# Side-chain substitutions in a nanobody against a bacterial SRPBCC protein

The target was a bacterial protein of the SRPBCC family. The site addressed by the nanobody comprised a helix near the C-terminus and two neighboring loops with their adjoining strand residues.

Target sequence: MDDGFAHITSVHSSCMPEKAFARLSDLSQLTDWNFNLKEIQMMGENLARGVLKLNGESILIRLSMDQEMRILHFHLGNSMDSLIPRIMIRVLSHSFQGESTTGCVITMIAWKVAGMDEERWRGLKAAHEYEILQIKAILESKEC

Starting nanobody: EVQLVESGGGLVQAGGSLRLSCVASGITELSKFMAWYRQPPGNERDWVATIFFGSTLYADSVKGRFTVSRDNAKNTLYLQMNSLEPEDTATYYCWDILNDIWGQGTLVTVSS

Modelled complex:
Amino acid sequence: MDDGFAHITSVHSSCMPEKAFARLSDLSQLTDWNFNLKEIQMMGENLARGVLKLNGESILIRLSMDQEMRILHFHLGNSMDSLIPRIMIRVLSHSFQGESTTGCVITMIAWKVAGMDEERWRGLKAAHEYEILQIKAILESKEC
Amino acid sequence: EVQLVESGGGLVQAGGSLRLSCVASGITELSKFMAWYRQPPGNERDWVATIFFGSTLYADSVKGRFTVSRDNAKNTLYLQMNSLEPEDTATYYCWDILNDIWGQGTLVTVSS
């Protein structure tokens, strides 16, 4: 049952966890897997402006990272003072799950904002199921 | 290759209706992330409506008047436009966002 607060999806990848983390932490290449962005312009370290394909509007993206735990936390908003946490990605080594092979599990969490259109939220959840597969494809093609 | 072909444009009086079609070829099923954009004469393309993984979203200027739908058996995306206004005059494009393919556009002219 979906209680409407968050959406969680994950995928296995043969990509080395440190390479997966490095690749996913590069905001300049965000459009390669986030298909709702058509442009990205870096505004500084871990800050960018993007254009949404969904409706053509501009958005700011700030990335916070925890290197040790390999956590990526994306904050989104229309201005610097309106950035809120929306997406988290964690890269977890297979060795922490008892696997003997090189690789990782990539988990993406999206949080619903208060007052978000229910149709938009439903579509976003479905889109993330597709995006996590795109992430896997990119990491396993040539980027790793 | 994937192609999108729009049709259904034409001249219509204010208050009238039109239904635009966007037929996709070269694919086995319509993309789950598609949109309608329009380009008024002398202006940039403006967002109209989006089908986004089963959800539909509309620009404020068309909400309540326009409806997006799809027929997966015909690989066709539709835009039903009711209560047309002169400000709706534009070339209408469909966009397959996941494959990044645009159609050629179809002209809609709304006379006052």
């Amino acid at each position: 049952m979906d209680d409407g607060f968050a959406h969680i999806t994950s995928v296995h990848s043969s990509c080395m966890p440190e390479k997966a983390f490095a690749r996913l932490s590069d905001l300049s290449q965000l459009t390669d897997w986030n298909f709702n962005l058509k442009e990205i312009q870096m505004m500084g370290e871990n800050l960018a402006r993007g254009v949404l394909k969904l409706n053509g509007e501009s958005i700011l993206i700030r990335l916070s990272m925890d290197q040790e735990m390999r956590i990526l936390h994306f904050h989104l908003g229309n201005s610097m003072d309106s950035l809120i946490p929306r997406i988290m990605i964690r890269v977890l080594s297979h060795s922490f799950q008892g696997e003997s092979t090189t690789g990782c599990v990539i988990t993406m969490i999206a949080w619903k904002v208060a007052g978000m259109d229910e149709e938009r939220w439903r579509g976003l959840k479905a889109a993330h199921e597709y995006e996590i597969l795109q992430i896997k494809a990119i990491l396993e093609s040539k980027e790793c | 290759e994937v192609q999108l072909v729009e049709s259904g444009g034409g001249l219509v009086q204010a208050g009238g209706s039109l239904r635009l079609s966007c037929v996709a070829s070269g694919i086995t099923e319509l993309s789950k992330f598609m949109a309608w954009y329009r380009q008024p004469p002398g202006n940039e393309r403006d967002w109209v409506a989006t089908i986004f993984f089963g959800s539909t979203l509309y620009a404020d200027s068309v909400k309540g008047r326009f409806t997006v739908s799809r027929d997966n058996a015909k690989n066709t995306l539709y835009l039903q436009m009711n209560s047309l206004e002169p400000e709706d005059t534009a070339t209408y494009y469909c966009w397959d966002i996941l494959n990044d393919i645009w159609g050629q556009g179809t002209l809609v002219t709304v006379s006052s």

All structures and outcomes here came from computational predictions of the interface, not from measurements. Residues are numbered sequentially along each chain, without an antibody numbering scheme.

In the starting model, the nanobody's CDR2 lay against the target helix from Glu119 to Tyr130. Target Leu54, in one loop, was surrounded by binder Phe33, Trp47, Thr50, Phe52 and Leu57, while CDR3 reached target Phe35, Lys53 and Tyr130. Each design was built on and compared with the current lead, initially this starting nanobody.

## Design 1: F52L

In our computational screen, F52L was predicted to weaken binding sharply. Binder Phe52, in CDR2, had bridged target Leu54 and the helix at Gly123, Leu124 and Ala127. The leucine variant could not be placed reliably. Glycine and alanine leave a shallow patch on a helix, which a broad ring probably covered better.

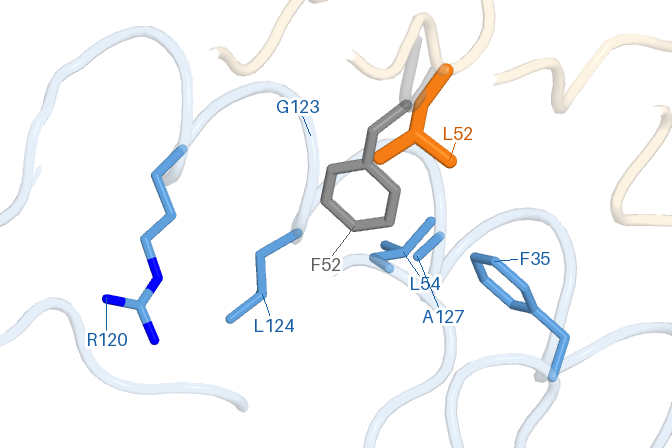
F52L, with the old side chain in gray, the new one in orange, and target residues including Leu54, Gly123 and Leu124 in blue. The close-ups each come from a single predicted structure, whose polar contacts are dashed; the text goes by what most predictions agree on, which may be fewer bonds.

## Design 2: F53D/S55T

Predicted binding after F53D/S55T was, tentatively, reduced. In CDR2, Phe53 had covered target Gly123, Ala126, Ala127 and Tyr130, while Ser55 hydrogen-bonded to target Glu119 and Gly123. No dependable pose emerged. Burying a carboxylate against that largely nonpolar surface could be costly, although the threonine may also have contributed.

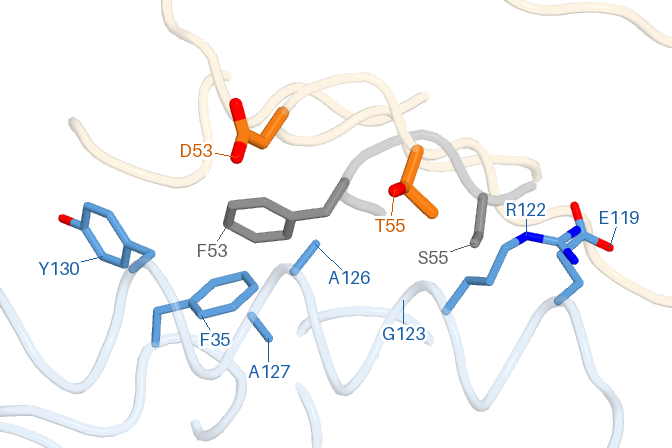
F53D/S55T beside target Glu119, Gly123, Ala126, Ala127 and Tyr130.

## Design 3: L98F

L98F likely left complex formation about the same, according to the prediction. Leucine and phenylalanine at this CDR3 position both rested against target Phe35 and Tyr130, so the ring found no new partner. The starting nanobody remained the current lead.

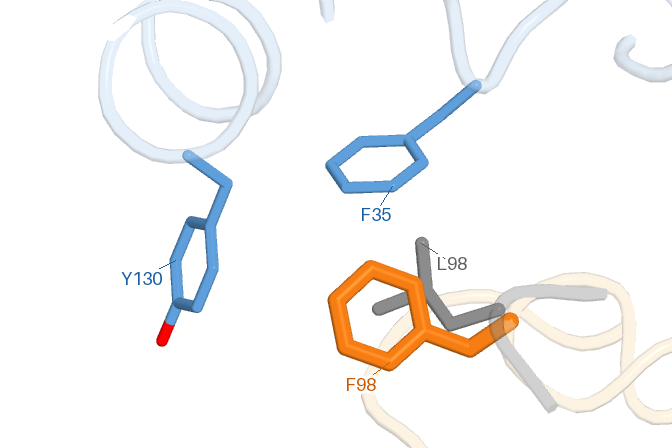
L98F with target Phe35 and Tyr130.

## Design 4: F52G/D100S

The screen predicted much weaker binding for F52G/D100S, and the complex could not be modelled with confidence. Glycine removed the binder ring between target Leu54 and the helix, whereas Asp100 in CDR3 had made no persistent contact. That made the lost ring the likelier cause, though the two were not separated.

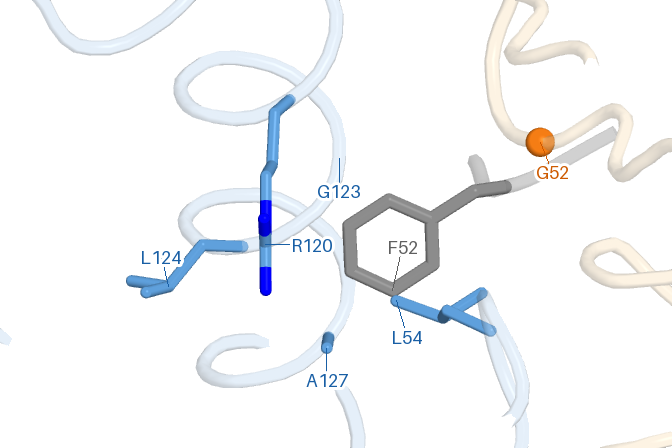
F52G among target Leu54, Gly123, Leu124 and Ala127.

## Design 5: K32P/L57Y

After K32P/L57Y, modelled binding appeared reduced. Lys32 in CDR1 had no regular target partner, while Leu57 in CDR2 had leaned on target Leu54 and Arg120. The variant's placement was uncertain. Tyrosine may have been too bulky, or proline may have distorted CDR1.

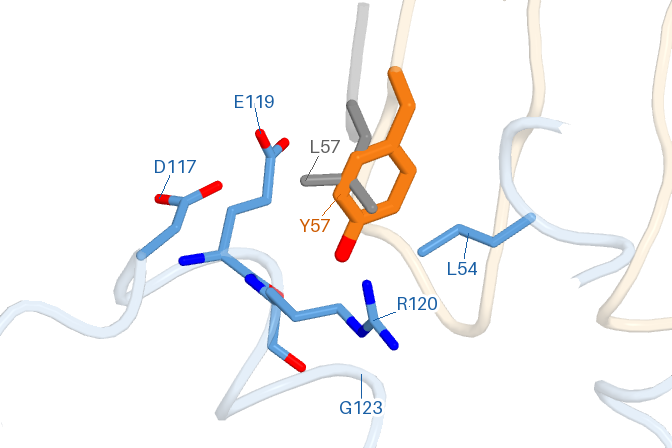
L57Y near target Leu54, Glu119 and Arg120.

## Design 6: T56V/L98W

T56V/L98W likely favored complex formation in the model and became the current lead. Binder Val56 only grazed target Glu119, as threonine had, and binder Trp98 kept leucine's partners, target Phe35 and Tyr130. Binder Phe33 lost its contact with target Asn36. These contacts did not explain the gain, and neither substitution could be credited alone.

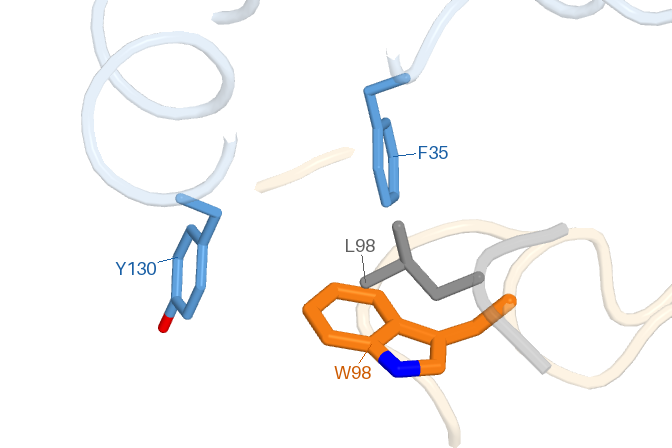
L98W beside target Phe35 and Tyr130.

## Design 7: G54H/S55G

G54H/S55G was predicted to weaken binding severely. In CDR2, the Gly54 backbone had hydrogen-bonded to target Arg122, and Ser55 to target Glu119, Arg122 and Gly123. No convincing arrangement was found for the variant. Glycine allows backbone angles that other residues resist, so moving it along by one position may have reshaped the turn; the serine hydroxyl was also gone.

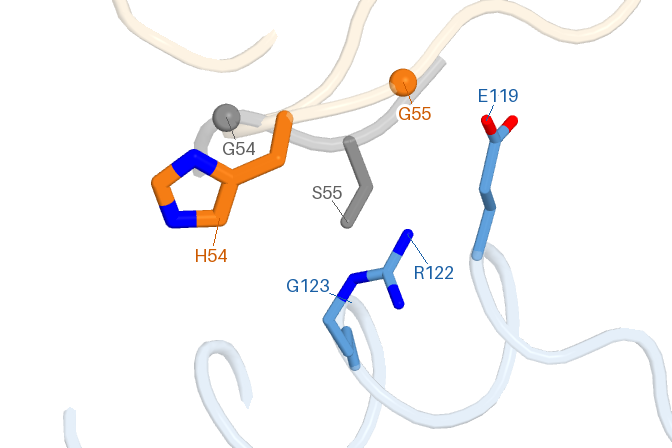
G54H/S55G with target Glu119, Arg122 and Gly123.

## Design 8: L57I

Computed binding after L57I was, tentatively, improved. In the current lead, binder Leu57 had contacted target Asp117, Glu119 and Arg120; isoleucine instead met target Leu54 and Arg120. Its branch near the backbone plausibly directed hydrocarbon toward a better nonpolar partner.

Target Phe35 also gained contact with binder Phe52 and lost it with binder Trp98, while binder Ser55 stopped resting against target Glu119. L57I was carried forward with T56V/L98W.

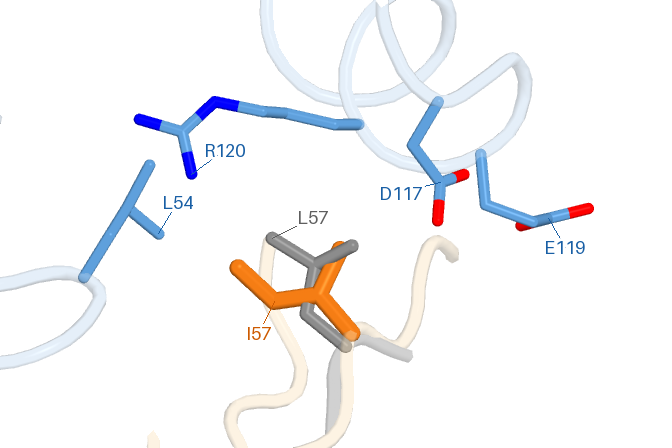
L57I among target Leu54, Asp117, Glu119 and Arg120.

## Design 9: S55A/W98L

By the prediction, S55A/W98L likely favored complex formation. Binder Ala55 gave up serine's hydrogen bonds and settled against target Glu119, which gained a hydrogen bond involving the backbone of binder Val56. The restored Leu98 touched target Tyr130 as tryptophan had, and binder Phe52 parted from target Phe35.

Alanine may have seated CDR2 more comfortably on the helix, but its effect was not isolated. The current lead now carried S55A/T56V/L57I.

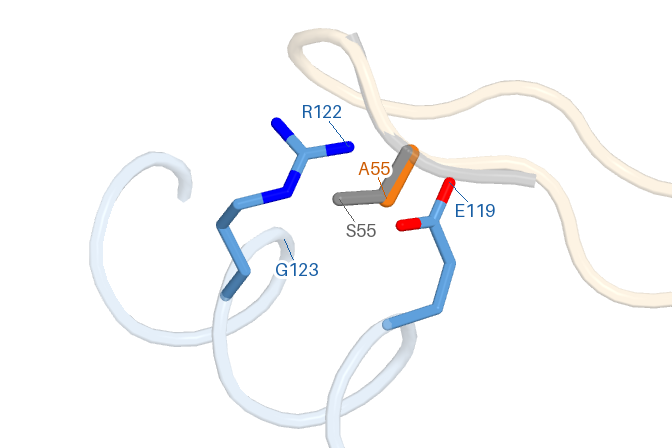
S55A beside target Glu119, Arg122 and Gly123.

## Design 10: F33Y/F53M

In the screen, F33Y/F53M was predicted to weaken binding greatly. Phe33 in CDR1 had nestled against target Phe35, Lys53 and Leu54, and binder Phe53 against target Ala126, Ala127 and Tyr130. Without a trustworthy pose, a buried tyrosine hydroxyl and the exchange of a flat ring for flexible methionine both remained possible causes.

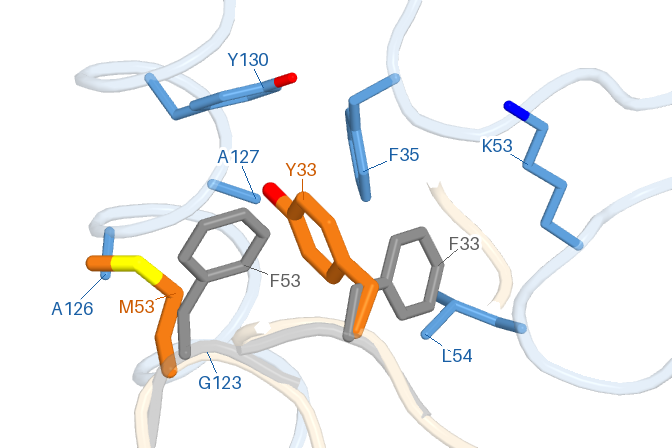
F33Y/F53M laid onto the earlier design's pose, with target Phe35, Lys53, Leu54, Ala127 and Tyr130.

## Design 11: F33Y/F52L

Predicted binding after F33Y/F52L appeared greatly reduced. Both binder phenylalanines had bordered target Leu54, and the variant had no well-defined position on the target. Altering two walls of that hydrophobic enclosure may have disrupted it. Since F52L alone had already been costly, this said little about Tyr33 itself.

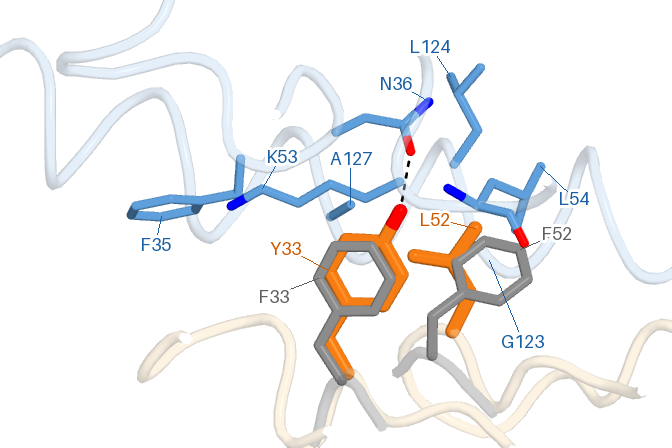
F33Y/F52L with target Phe35, Lys53, Leu54, Gly123 and Leu124.

## Design 12: F52L/W95T

F52L/W95T likely disfavored complex formation, by a large computed margin. Binder Leu52 kept target Gly123 and Leu124 and reached Phe35, but lost Leu54 and Arg120. In CDR3, Trp95 had brushed target Lys38 and Lys53, whereas threonine made no lasting contact. Binder Val56 lost its hydrogen bond and Ile57 its contact with target Leu54, suggesting a wider loosening of CDR2.

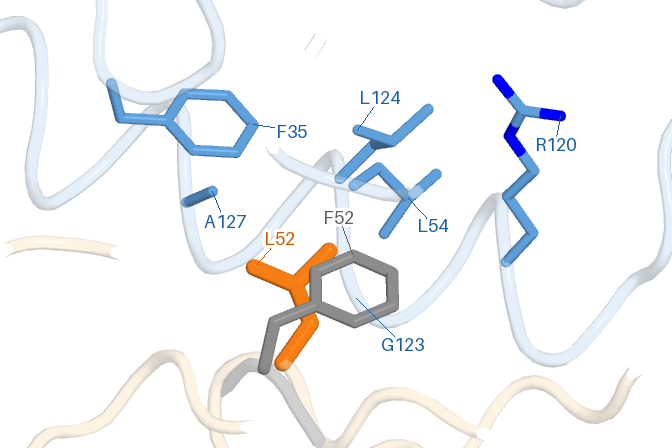
F52L near target Phe35, Leu54, Arg120, Gly123 and Leu124.

## Design 13: F52L

Made alone on the current lead, F52L was predicted to weaken binding sharply. Leucine retained target Leu54, Gly123 and Leu124 but no longer reached Arg120. Binder Ile57 lost target Leu54, and binder Leu98 traded target Tyr130 for Phe35. New contacts from binder Phe33 and Phe53, to target Asn36 and Phe35 respectively, apparently did not compensate. Hydrophobicity without the ring's size and shape seemed insufficient here.

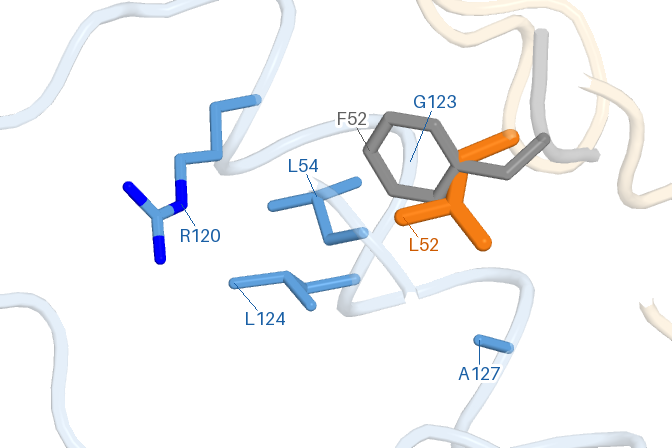
F52L with target Leu54, Arg120, Gly123, Leu124 and Ala127.

## Design 14: G54E

Modelled binding after G54E was, tentatively, much reduced. The backbone hydrogen bond from this CDR2 position to target Arg122 survived, so the contacts did not account for the loss. Glutamate showed no salt bridge to the arginine, and may have strained a turn suited to glycine.

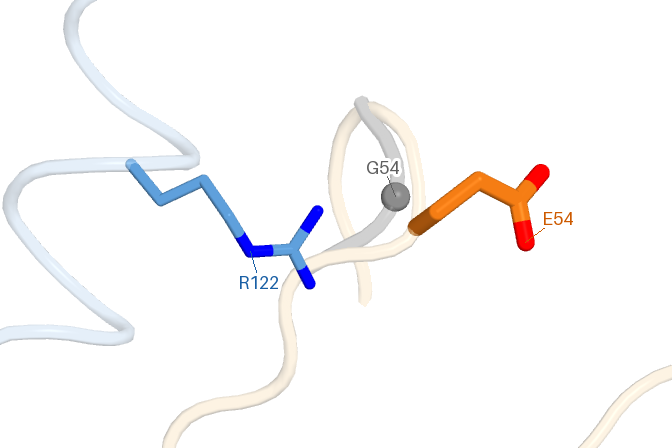
G54E beside target Arg122.

## Design 15: G54N/V56A

G54N/V56A likely disfavored complex formation in the model. Both binder positions kept their backbone hydrogen bonds, to target Arg122 and Glu119 respectively, and Asn54 additionally lay against the arginine. The contacts again offered no explanation. A backbone preference for glycine would fit, although trimming Val56 could also have mattered.

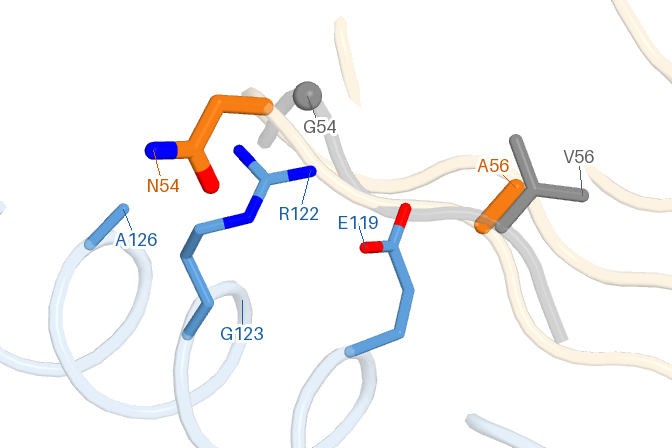
G54N/V56A with target Glu119, Arg122, Gly123 and Ala126.

## Design 16: F33L/F53Y

Our screen predicted far weaker binding for F33L/F53Y. The nanobody shifted, leaving its Leu33 only skimming target Leu54 and Gly123. Binder Tyr53 kept target Tyr130 and gained Phe35 but left Ala126 and Ala127, and the hydrogen bond from binder Val56 disappeared. Either the smaller CDR1 side chain or the added hydroxyl could have unseated the interface.

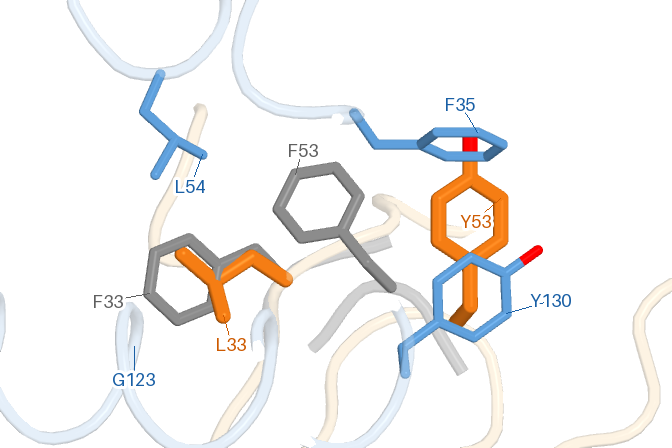
F33L/F53Y, with the old binder laid onto the new pose, near target Phe35, Leu54, Gly123 and Tyr130.

## Design 17: F53I

After F53I, computed binding appeared severely reduced. Binder Phe53 had lain across target Ala126 and Ala127 beside Tyr130, and the isoleucine variant yielded no reliable complex. As a lone substitution, this suggested that a branched aliphatic group could not replace a flat ring over those small helix residues.

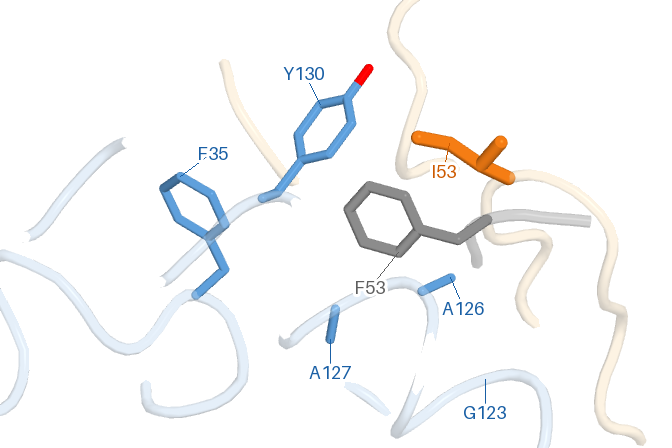
F53I beside target Gly123, Ala126, Ala127 and Tyr130.

## Design 18: F53Y/I57Y

F53Y/I57Y was expected to disfavor complex formation strongly. Binder Phe53 had covered the helix near target Tyr130, and binder Ile57 had fitted against target Leu54 and Arg120; the variant's orientation remained unresolved. Added bulk or polarity was a plausible cause. Each tyrosine had appeared in an earlier unfavorable pair, but neither was tested alone.

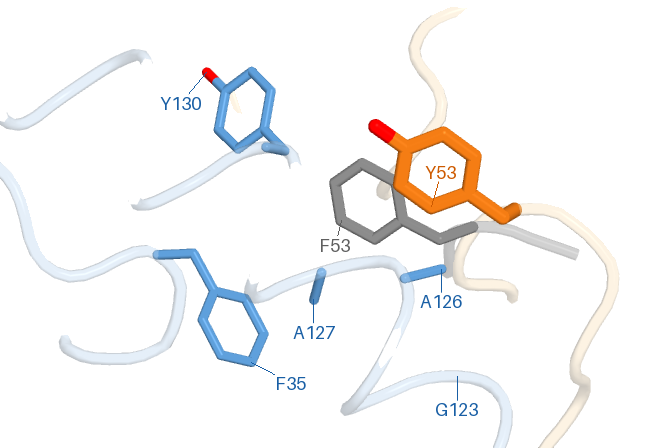
F53Y laid onto the earlier design's pose, with target Phe35, Ala126, Ala127 and Tyr130.

## The final design: S55A/T56V/L57I

Design 9 was the best overall. It carried S55A/T56V/L57I, had a confidently modelled interface, and was predicted to bind far better than the starting nanobody.

Final sequence: EVQLVESGGGLVQAGGSLRLSCVASGITELSKFMAWYRQPPGNERDWVATIFFGAVIYADSVKGRFTVSRDNAKNTLYLQMNSLEPEDTATYYCWDILNDIWGQGTLVTVSS

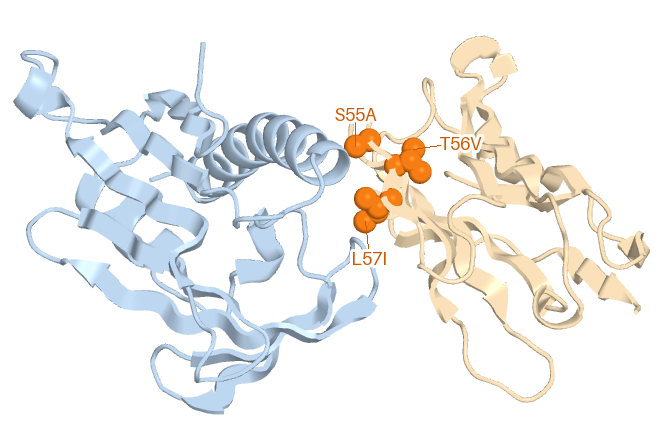
The whole final complex, with the target in pale blue, the binder in pale orange and the S55A/T56V/L57I side chains as orange spheres.

## What this target wants from a binder

The predictions favored an aromatic core spanning target Leu54 and the helix. Phenylalanine at binder positions 52 and 53 had the clearest support, since a single aliphatic replacement at either was very costly. Binder Phe33 also appeared worth keeping, though it was only changed in pairs. Framework Trp47 and Thr50 hydrogen-bonded to the backbone of target Leu54, and binder Ile97 contacted target Lys53, but these three were never varied.

Along the rest of CDR2, the models favored glycine at 54, isoleucine at 57, and small or compact nonpolar residues between them, with Ala55 and Val56 each supported only as part of a pair. Binder position 98, near target Tyr130, seemed more permissive, accommodating leucine, phenylalanine or tryptophan.

The predictions argued against removing the core rings or giving binder Gly54 a side chain and, less firmly, against tyrosine at binder positions 33, 53 or 57. What they favored was modest adjustment of the side chains around an intact phenylalanine core.